# Shaping a minibinder for a rubrerythrin domain

The target is a rubrerythrin diiron-binding domain-containing protein from Desulfuromonadales, and the sequence here may cover just one domain. Its binding site is largely helical, a stretch of hydrophobic side chains bordered by polar and charged ones.

Target sequence: MDSARTSIKTLEAVIDLAIAMESHGRKYYANARDKATDPKCKEFFAWLVEQEDDHHQTYLHLIENSSFAEISPEELSGGYGHFIQRLVKEVTESLKESENLSMDKAIEQSIFFEESVIEYFEKVMSLFPEEQAKVIQIICDEEQEHIEALNQYKTDNNI

Starting minibinder, 65 residues: QKMTTKEKLKKLAKEKGSPEITEKLNKLFDDPEFMKEFGIDDDDYDDDEVEFIFYLLFVYVLFNQ

Co-folded model of the target and the binder:
């Protein structure tokens, strides 16, 4: 068995899941943008869509420039199973939501996926080399800013 | 012929996995209680949603070996 190849596959898969989570969250921002009649509201969600597109490009560069450190078997067996199992259940339940979500529900789902990305990387960031982990931390900080902006939007609109 | 969610997941496992990981994934896909419990037996998922589910399960297998 080739442990170096398994480590590369693991880190690529970890990034690919983050891409999928953010791409799915992007759908909620795009839906909110399309449904909004207020131009300021449309621009706010259009900005969030662009933020997700920028993160996607960053993830592709991380994969493309993958000088991945080897992951020890102990790091993989570190109890992540319960966390990932919970995430699988929560995401598949979210995927069953109707495509015609109200603005309130779309914002709630967007916050859920932003929080899920942050929590996910908090569990797995140590698997990445320091240089890549710093880039991921910047993305996580931006996700937190998005959550704060979404919560402020809810307050401003009595949602 | 429209592919089922399970058929799409198995195709992705063959394309993306190593032989060992693909075998573990196929065991999950063939477990009807697992698929039903997590709502993965639903054939209404679009291709992007199936890919999302695939990477969730891929990471699940990696961290539960």
């Amino acid at each position: 068995m080739d442990s170096a190849r398994t480590s590369i596959k693991t880190l690529e898969a970890v990034i690919d899941l983050a891409i999928a989570m953010e791409s799915h969250g992007r759908k909620y921002y795009a839906n909110a943008r399309d449904k909004a009649t207020d131009p300021k509201c449309k621009e706010f969600f259009a900005w969030l869509v662009e933020q997700e597109d920028d993160h996607h490009q960053t993830y592709l560069h991380l994969i493309e420039n993958s000088s991945f450190a080897e992951i020890s078997p102990e790091e993989l067996s570190g109890g992540y199973g319960h966390f990932i199992q919970r995430l699988v259940k929560e995401v598949t339940e979210s995927l069953k939501e109707s495509e015609n979500l109200s603005m309130d529900k779309a914002i709630e789902q967007s916050i859920f996926f932003e929080e899920s990305v942050i929590e996910y990387f908090e569990k797995v960031m140590s698997l990445f080399p320091e240089e890549q982990a710093k880039v991921i931390q910047i993305i996580c900080d931006e996700e937190q800013e998005h959550i704060e902006a979404l919560n402020q939007y809810k307050t401003d609109n009595n949602i | 012929q429209k592919m089922t969610t399970k058929e799409k997941l198995k195709k992705l496992a063959k394309e993306k996995g190593s032989p060992e990981i693909t075998e573990k994934l196929n065991k999950l896909f063939d477990d009807p209680e697992f698929m039903k419990e997590f709502g993965i037996d639903d054939d209404d998922y679009d291709d992007d949603e199936v890919e999302f589910i695939f990477y969730l399960l891929f990471v699940y297998v990696l961290f539960n070996q």

The binder makes most of its contacts through its fourth helix, with others from the third helix and the loop between them. Every structure and binding effect described here is computed rather than measured. Each variant is built from, and compared with, the best design so far, called the incumbent. Replacements always refer to the binder.

## 1. Val59Pro

Does the Val59Pro variant bind the target less well than the starting design?

Result: Yes, it is predicted to bind far less well. Val59, in the binder's fourth helix, rests against target Ala13, Leu17 and Ile84, while proline reaches only Leu17. Proline also lacks the backbone hydrogen that helical hydrogen bonding needs, so it probably distorts the main binding helix. The starting design remains the incumbent.

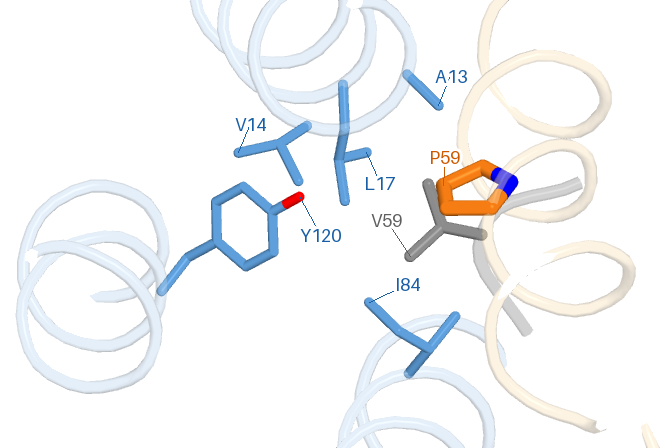
Val59Pro near target Ala13, Leu17 and Ile84, with the old side chain in gray, the new in orange and target residues in blue. Dashes in these pictures mark polar contacts in a single prediction; the description keeps to bonds found in a majority of the models.

## 2. Phe29Tyr

If Phe29Tyr were the only difference from the incumbent, would binding remain the same?

Result: No, predicted binding increases. The replacement adds a hydroxyl in the binder's second helix, where neither ring makes steady contact with the target. Binder Tyr60 picks up target Val88, hinting at an indirect effect, but the contacts do not really explain the gain. Tyr29 is carried forward.

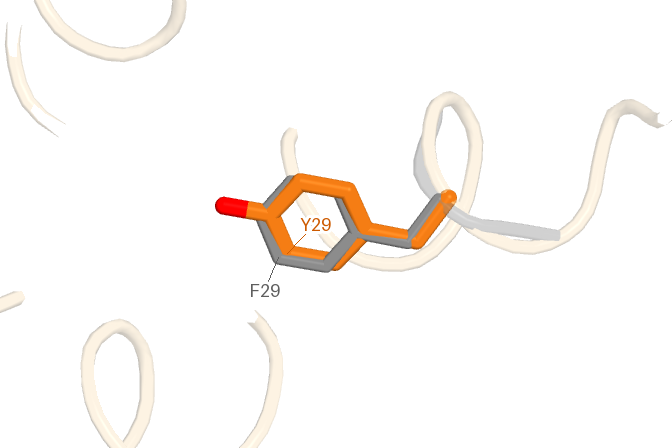
Phe29Tyr, with no target residue near enough to draw.

## 3. Phe52Ile

Would Phe52Ile strengthen the binder's grip?

Result: Yes, the modelled grip strengthens. From the fourth helix, Phe52 touches target Leu17, Ala20, Met21, His24, Val91, Leu95 and Phe113. Isoleucine keeps only Ala20, Met21, His24 and Leu95, but target His24 now forms a hydrogen bond with binder Asp48 and meets binder Glu49. A smaller hydrophobic side chain may let this end of the helix settle more comfortably. Ile52 joins the incumbent.

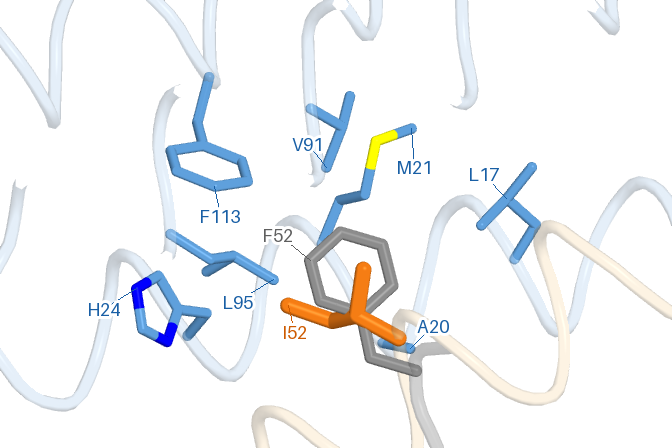
Phe52Ile among target Ala20, Met21, His24 and Leu95.

## 4. Tyr45Phe

Does Tyr45Phe reduce the binder's affinity for the target?

Result: No, predicted affinity seems steady. This loop residue lies against target Leu95 with or without its hydroxyl, and phenylalanine also reaches target Lys96. The ring appears to supply the useful contact. The incumbent keeps Tyr45.

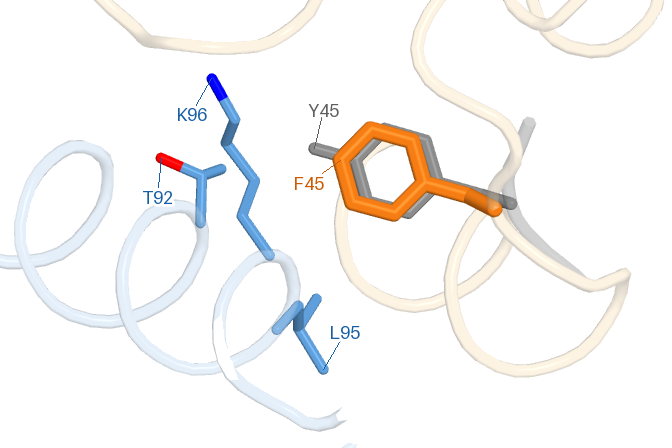
Tyr45Phe beside target Thr92, Leu95 and Lys96.

## 5. Phe63Glu

Does Phe63Glu make the binder stick better?

Result: No, it makes computed binding far worse. Near the end of the fourth helix, Phe63 nestles among target Val14, Leu76, Tyr80, Ile84, Val124 and Leu127. Glutamate retains only Leu76 and Ile84. It likely pays both for lost packing and for bringing a charge into an oily pocket, and is dropped.

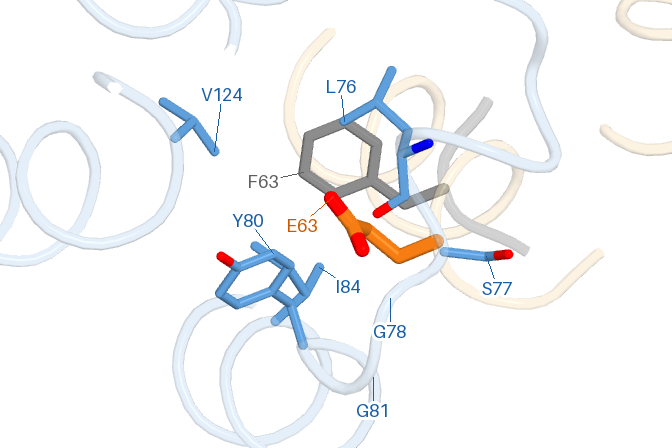
Phe63Glu with target Leu76, Tyr80, Ile84 and Val124.

## 6. Glu49Ile

Does the Glu49Ile variant bind less well than the incumbent?

Result: No, it is predicted to bind about as well. Both side chains reach from the fourth helix to target His24 and Leu95, so the charge seems dispensable. Binder Phe63 and Asn64 gain contacts with target Thr10 and Gly81 respectively, while binder Tyr45 and Ile53 leave Leu95, perhaps an even trade. Glu49 stays.

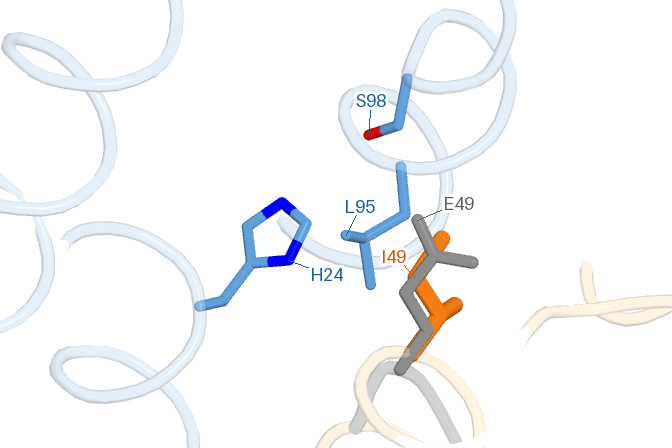
Glu49Ile next to target His24, Leu95 and Ser98.

## 7. Phe63Tyr

With Phe63Tyr as the only change, would binding remain the same?

Result: No, it is expected to decrease. Tyrosine still meets target Leu76, Tyr80, Ile84 and Leu127 but loses Val14 and Val124. The hydrogen bond from binder Asp48 to target His24 also disappears. Even a hydroxyl seems to suit this nonpolar pocket poorly, though it costs less than glutamate. Phe63 is retained.

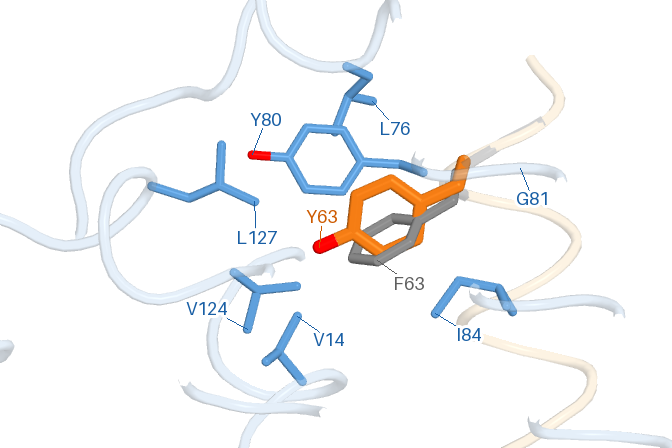
Phe63Tyr among target Val14, Leu76, Tyr80 and Val124.

## 8. Tyr60Val

Would Tyr60Val tighten the binder's hold?

Result: No, the predicted hold weakens. Tyr60 extends from the fourth helix across target Ile84 and Gln85, whereas valine reaches only Ile84. Binder Asp48 again loses its bond to target His24. Valine may be too short to cover this surface, and it is a modest helix former. The incumbent is unchanged.

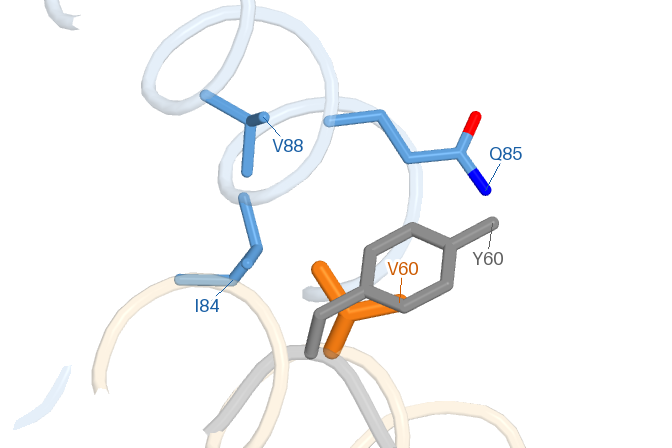
Tyr60Val facing target Ile84, Gln85 and Val88.

## 9. Gly17Glu

Does Gly17Glu lower affinity?

Result: Yes, computed affinity seems to decrease. Neither residue at this loop position touches the target steadily. Binder Lys16 even gains a salt bridge to target Asp16, so the contacts leave the decline unexplained. The loop may need a backbone shape that glycine adopts more easily. Gly17 stays.

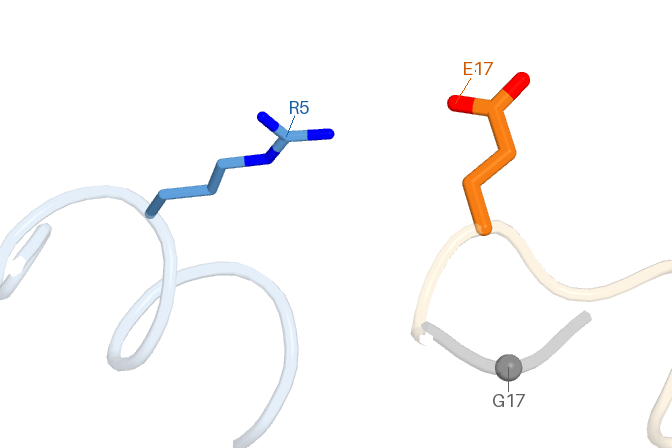
Gly17Glu near target Arg5, with the old binder laid onto the new pose.

## 10. Ile53Trp

Does Ile53Trp help the binder stick to the target?

Result: No, predicted binding gets worse. In the fourth helix, Ile53 leans on target Leu95. Tryptophan keeps that contact and adds packing and a hydrogen bond with target Thr92, while binder Gly39 and Asp41 engage target Lys96. However, binder Phe38 loses its backbone hydrogen bond to Thr92, and binder Tyr45 leaves Leu95. The bulky ring may displace more useful contacts than it creates, and it is not kept.

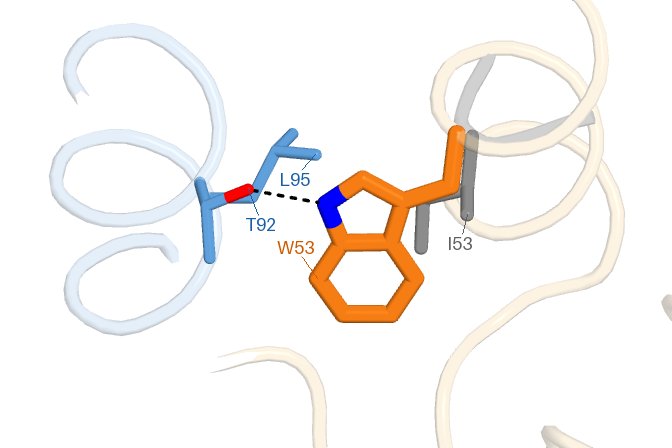
Ile53Trp beside target Thr92 and Leu95.

## 11. Ile40Leu/Leu56Arg/Phe63Ile

Does the Ile40Leu/Leu56Arg/Phe63Ile variant bind less well than the incumbent?

Result: Yes, far less well in the prediction. In the incumbent, loop residue Ile40 grazes target Thr92, Leu56 in the fourth helix meets target Leu17, Leu87, Val88 and Val91, and binder Phe63 fills its pocket. The variant cannot be placed reliably, so its contacts are unknown. Charged arginine on a hydrophobic patch is a plausible cause, as is losing the ring, but their effects cannot be separated. None of the replacements is kept.

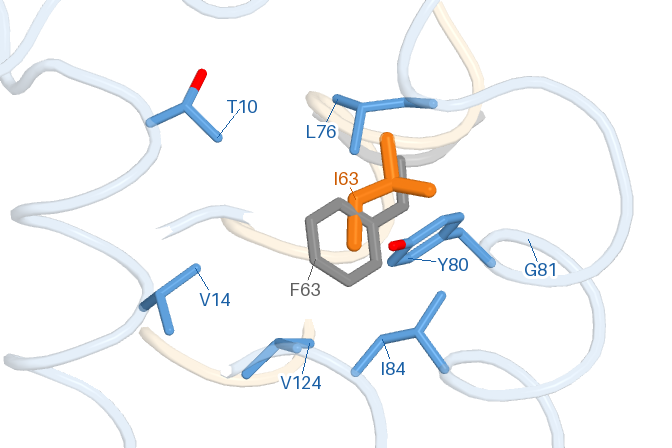
Phe63Ile near target Val14, Leu76, Tyr80 and Ile84, with the variant laid onto the earlier design's pose.

## 12. Asp43Glu/Leu62Gly/Phe63Tyr

If Asp43Glu/Leu62Gly/Phe63Tyr were the only differences, would binding remain the same?

Result: No, modelled binding decreases. Binder loop position 43 loses its faint contact with target Lys96. In the fourth helix, Leu62 rests on target Thr10, while glycine only skims Thr6 and Thr10. Binder Tyr63 gains target Phe128 but gives up Val14, Ile84 and Val124. Tyrosine is already unfavorable alone, and glycine may loosen the helix, though its share is unknown. The incumbent stands.

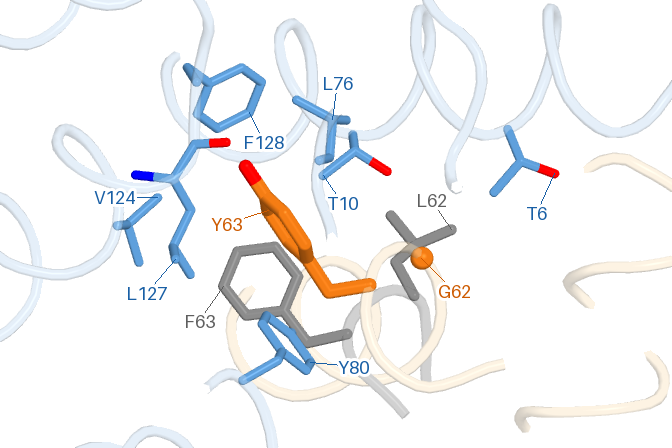
Phe63Tyr and Leu62Gly with target Thr6, Thr10, Leu76, Tyr80 and Phe128.

## 13. Asp46Trp

Would Asp46Trp strengthen the grip on the target?

Result: No, the predicted grip is far weaker. Asp46, in the loop before the fourth helix, forms a salt bridge with target Lys27. Tryptophan instead lies against target Thr92 and Lys96. Binder Asp41 gains a salt bridge to Lys96, but binder Tyr45, Asp48 and Phe63 lose contacts with target Leu95, His24 and Val124 respectively. Removing the charge pair and adding bulk may shift the binder's seating. Asp46 remains.

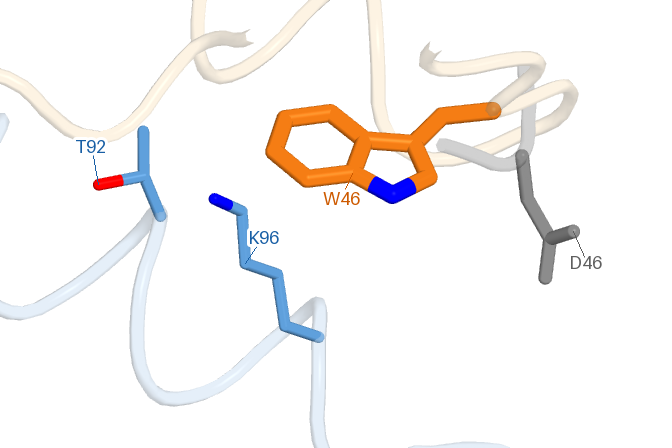
Asp46Trp near target Thr92 and Lys96, with the old binder laid onto the new pose.

## 14. Phe38Met/Ile52Leu/Leu56Met

Does Phe38Met/Ile52Leu/Leu56Met reduce affinity?

Result: No, predicted affinity seems to increase. In the third helix, Met38 preserves phenylalanine's contacts with target Gln85, Val88 and Lys89, and its backbone hydrogen bond to Thr92. Binder Leu52 keeps target Ala20, Met21 and His24, trading Leu95 for Val91 and Phe113. Binder Met56 holds target Leu17, Val88 and Val91 but releases Leu87.

These reshaped hydrophobic side chains may fit better together, though none can be credited alone. The bond from binder Asp48 to target His24 is lost here too, so it appears nonessential. All three replacements are carried forward.

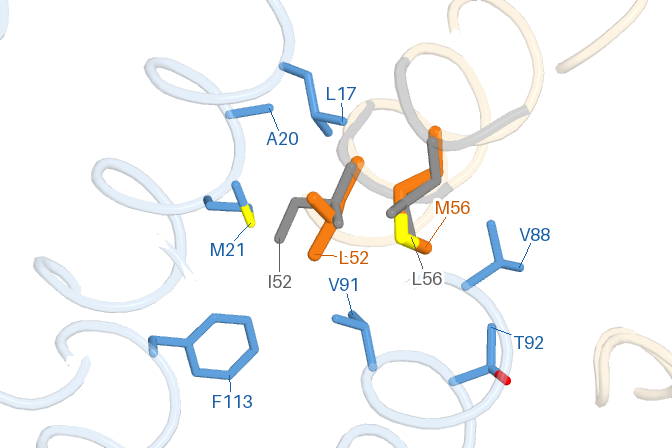
Ile52Leu and Leu56Met among target Leu17, Met21, Val88, Val91 and Phe113.

## 15. Leu62Ile

Does Leu62Ile make the binder stick better?

Result: No, computed binding stays roughly where it is. Leucine's contact with target Thr10 gives way to glancing contacts with Thr10, Ala13, Ile71 and Leu76. This spot late in the fourth helix seems to accept either shape. The incumbent keeps Leu62.

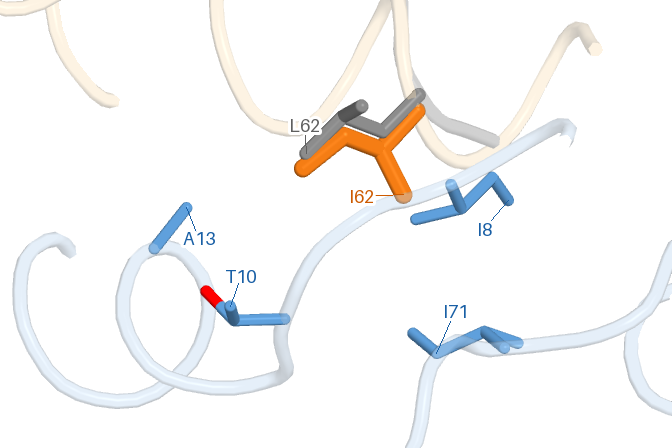
Leu62Ile near target Ile8, Thr10, Ala13 and Ile71.

## 16. Glu49His

Does the Glu49His variant bind less well than the incumbent?

Result: Yes, it is predicted to bind less well. Histidine touches target His24 and Leu95 just as glutamate does, so the contacts offer no explanation. Since isoleucine is tolerated here in an earlier incumbent, the ring's shape or polarity is a likelier cause than the missing charge. Glu49 is retained.

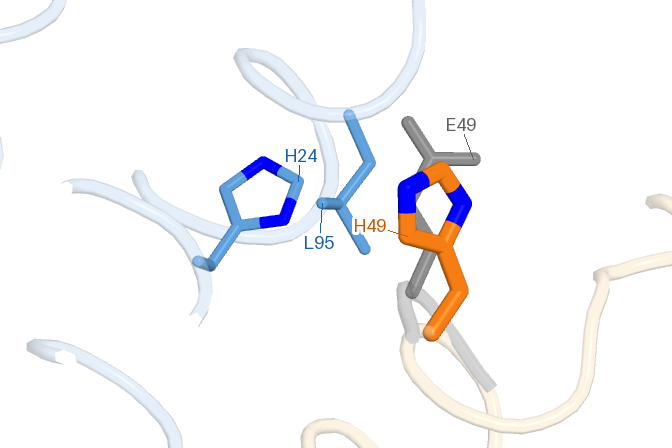
Glu49His beside target His24 and Leu95.

## 17. Tyr55Phe

If Tyr55Phe were the only change, would binding remain the same?

Result: Yes, it is expected to stay about the same. Either ring extends from the fourth helix onto target Asp16 and Leu17, suggesting that the hydroxyl adds little. Tyr55 stays.

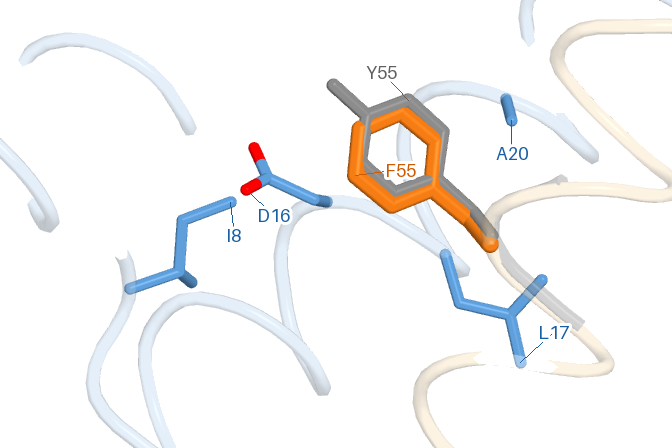
Tyr55Phe with target Ile8, Asp16, Leu17 and Ala20.

## What this target wants from a binder

The best design is variant 14, which differs from the start by Phe29Tyr/Phe38Met/Phe52Leu/Leu56Met. It is predicted to bind far better than the starting design, and its interface is modelled with confidence.

Final sequence: QKMTTKEKLKKLAKEKGSPEITEKLNKLYDDPEFMKEMGIDDDDYDDDEVELIFYMLFVYVLFNQ

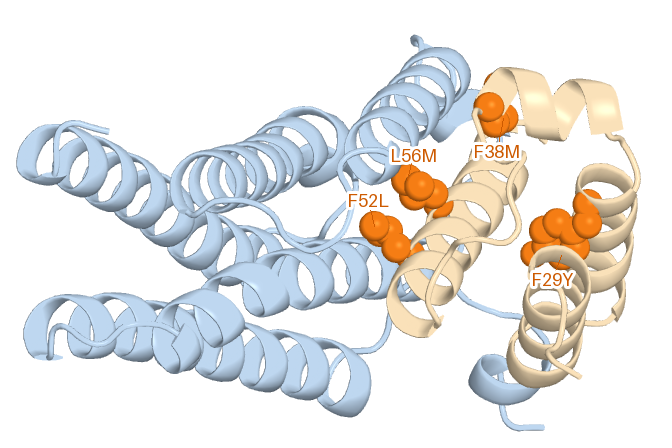
The final complex, with the target in pale blue, the binder in pale orange and side chains that differ from the start as orange spheres.

The predictions favor an unbroken fourth helix with a hydrophobic face. They prefer phenylalanine at binder position 63, in the pocket around target Leu76, Tyr80 and Ile84, over tyrosine and especially glutamate. At position 52 they favor an aliphatic side chain over the larger ring, with Leu52, Met56 and Met38 the best combination tried. Binder Ile53, Val59 and Tyr60 complete the face, and each fares better than its tested alternative.

Around this core, the predictions favor binder Asp46 opposite target Lys27 and, away from the interface, Gly17 and Tyr29. Binder positions 45 and 55 accept tyrosine or phenylalanine, 62 accepts leucine or isoleucine, and 49 accepts glutamate or isoleucine. The models argue against proline in the binding helix, charge on its hydrophobic face, a short side chain at 60, histidine at 49, and tryptophan at 46 or 53, even where the extra bulk brings new contacts.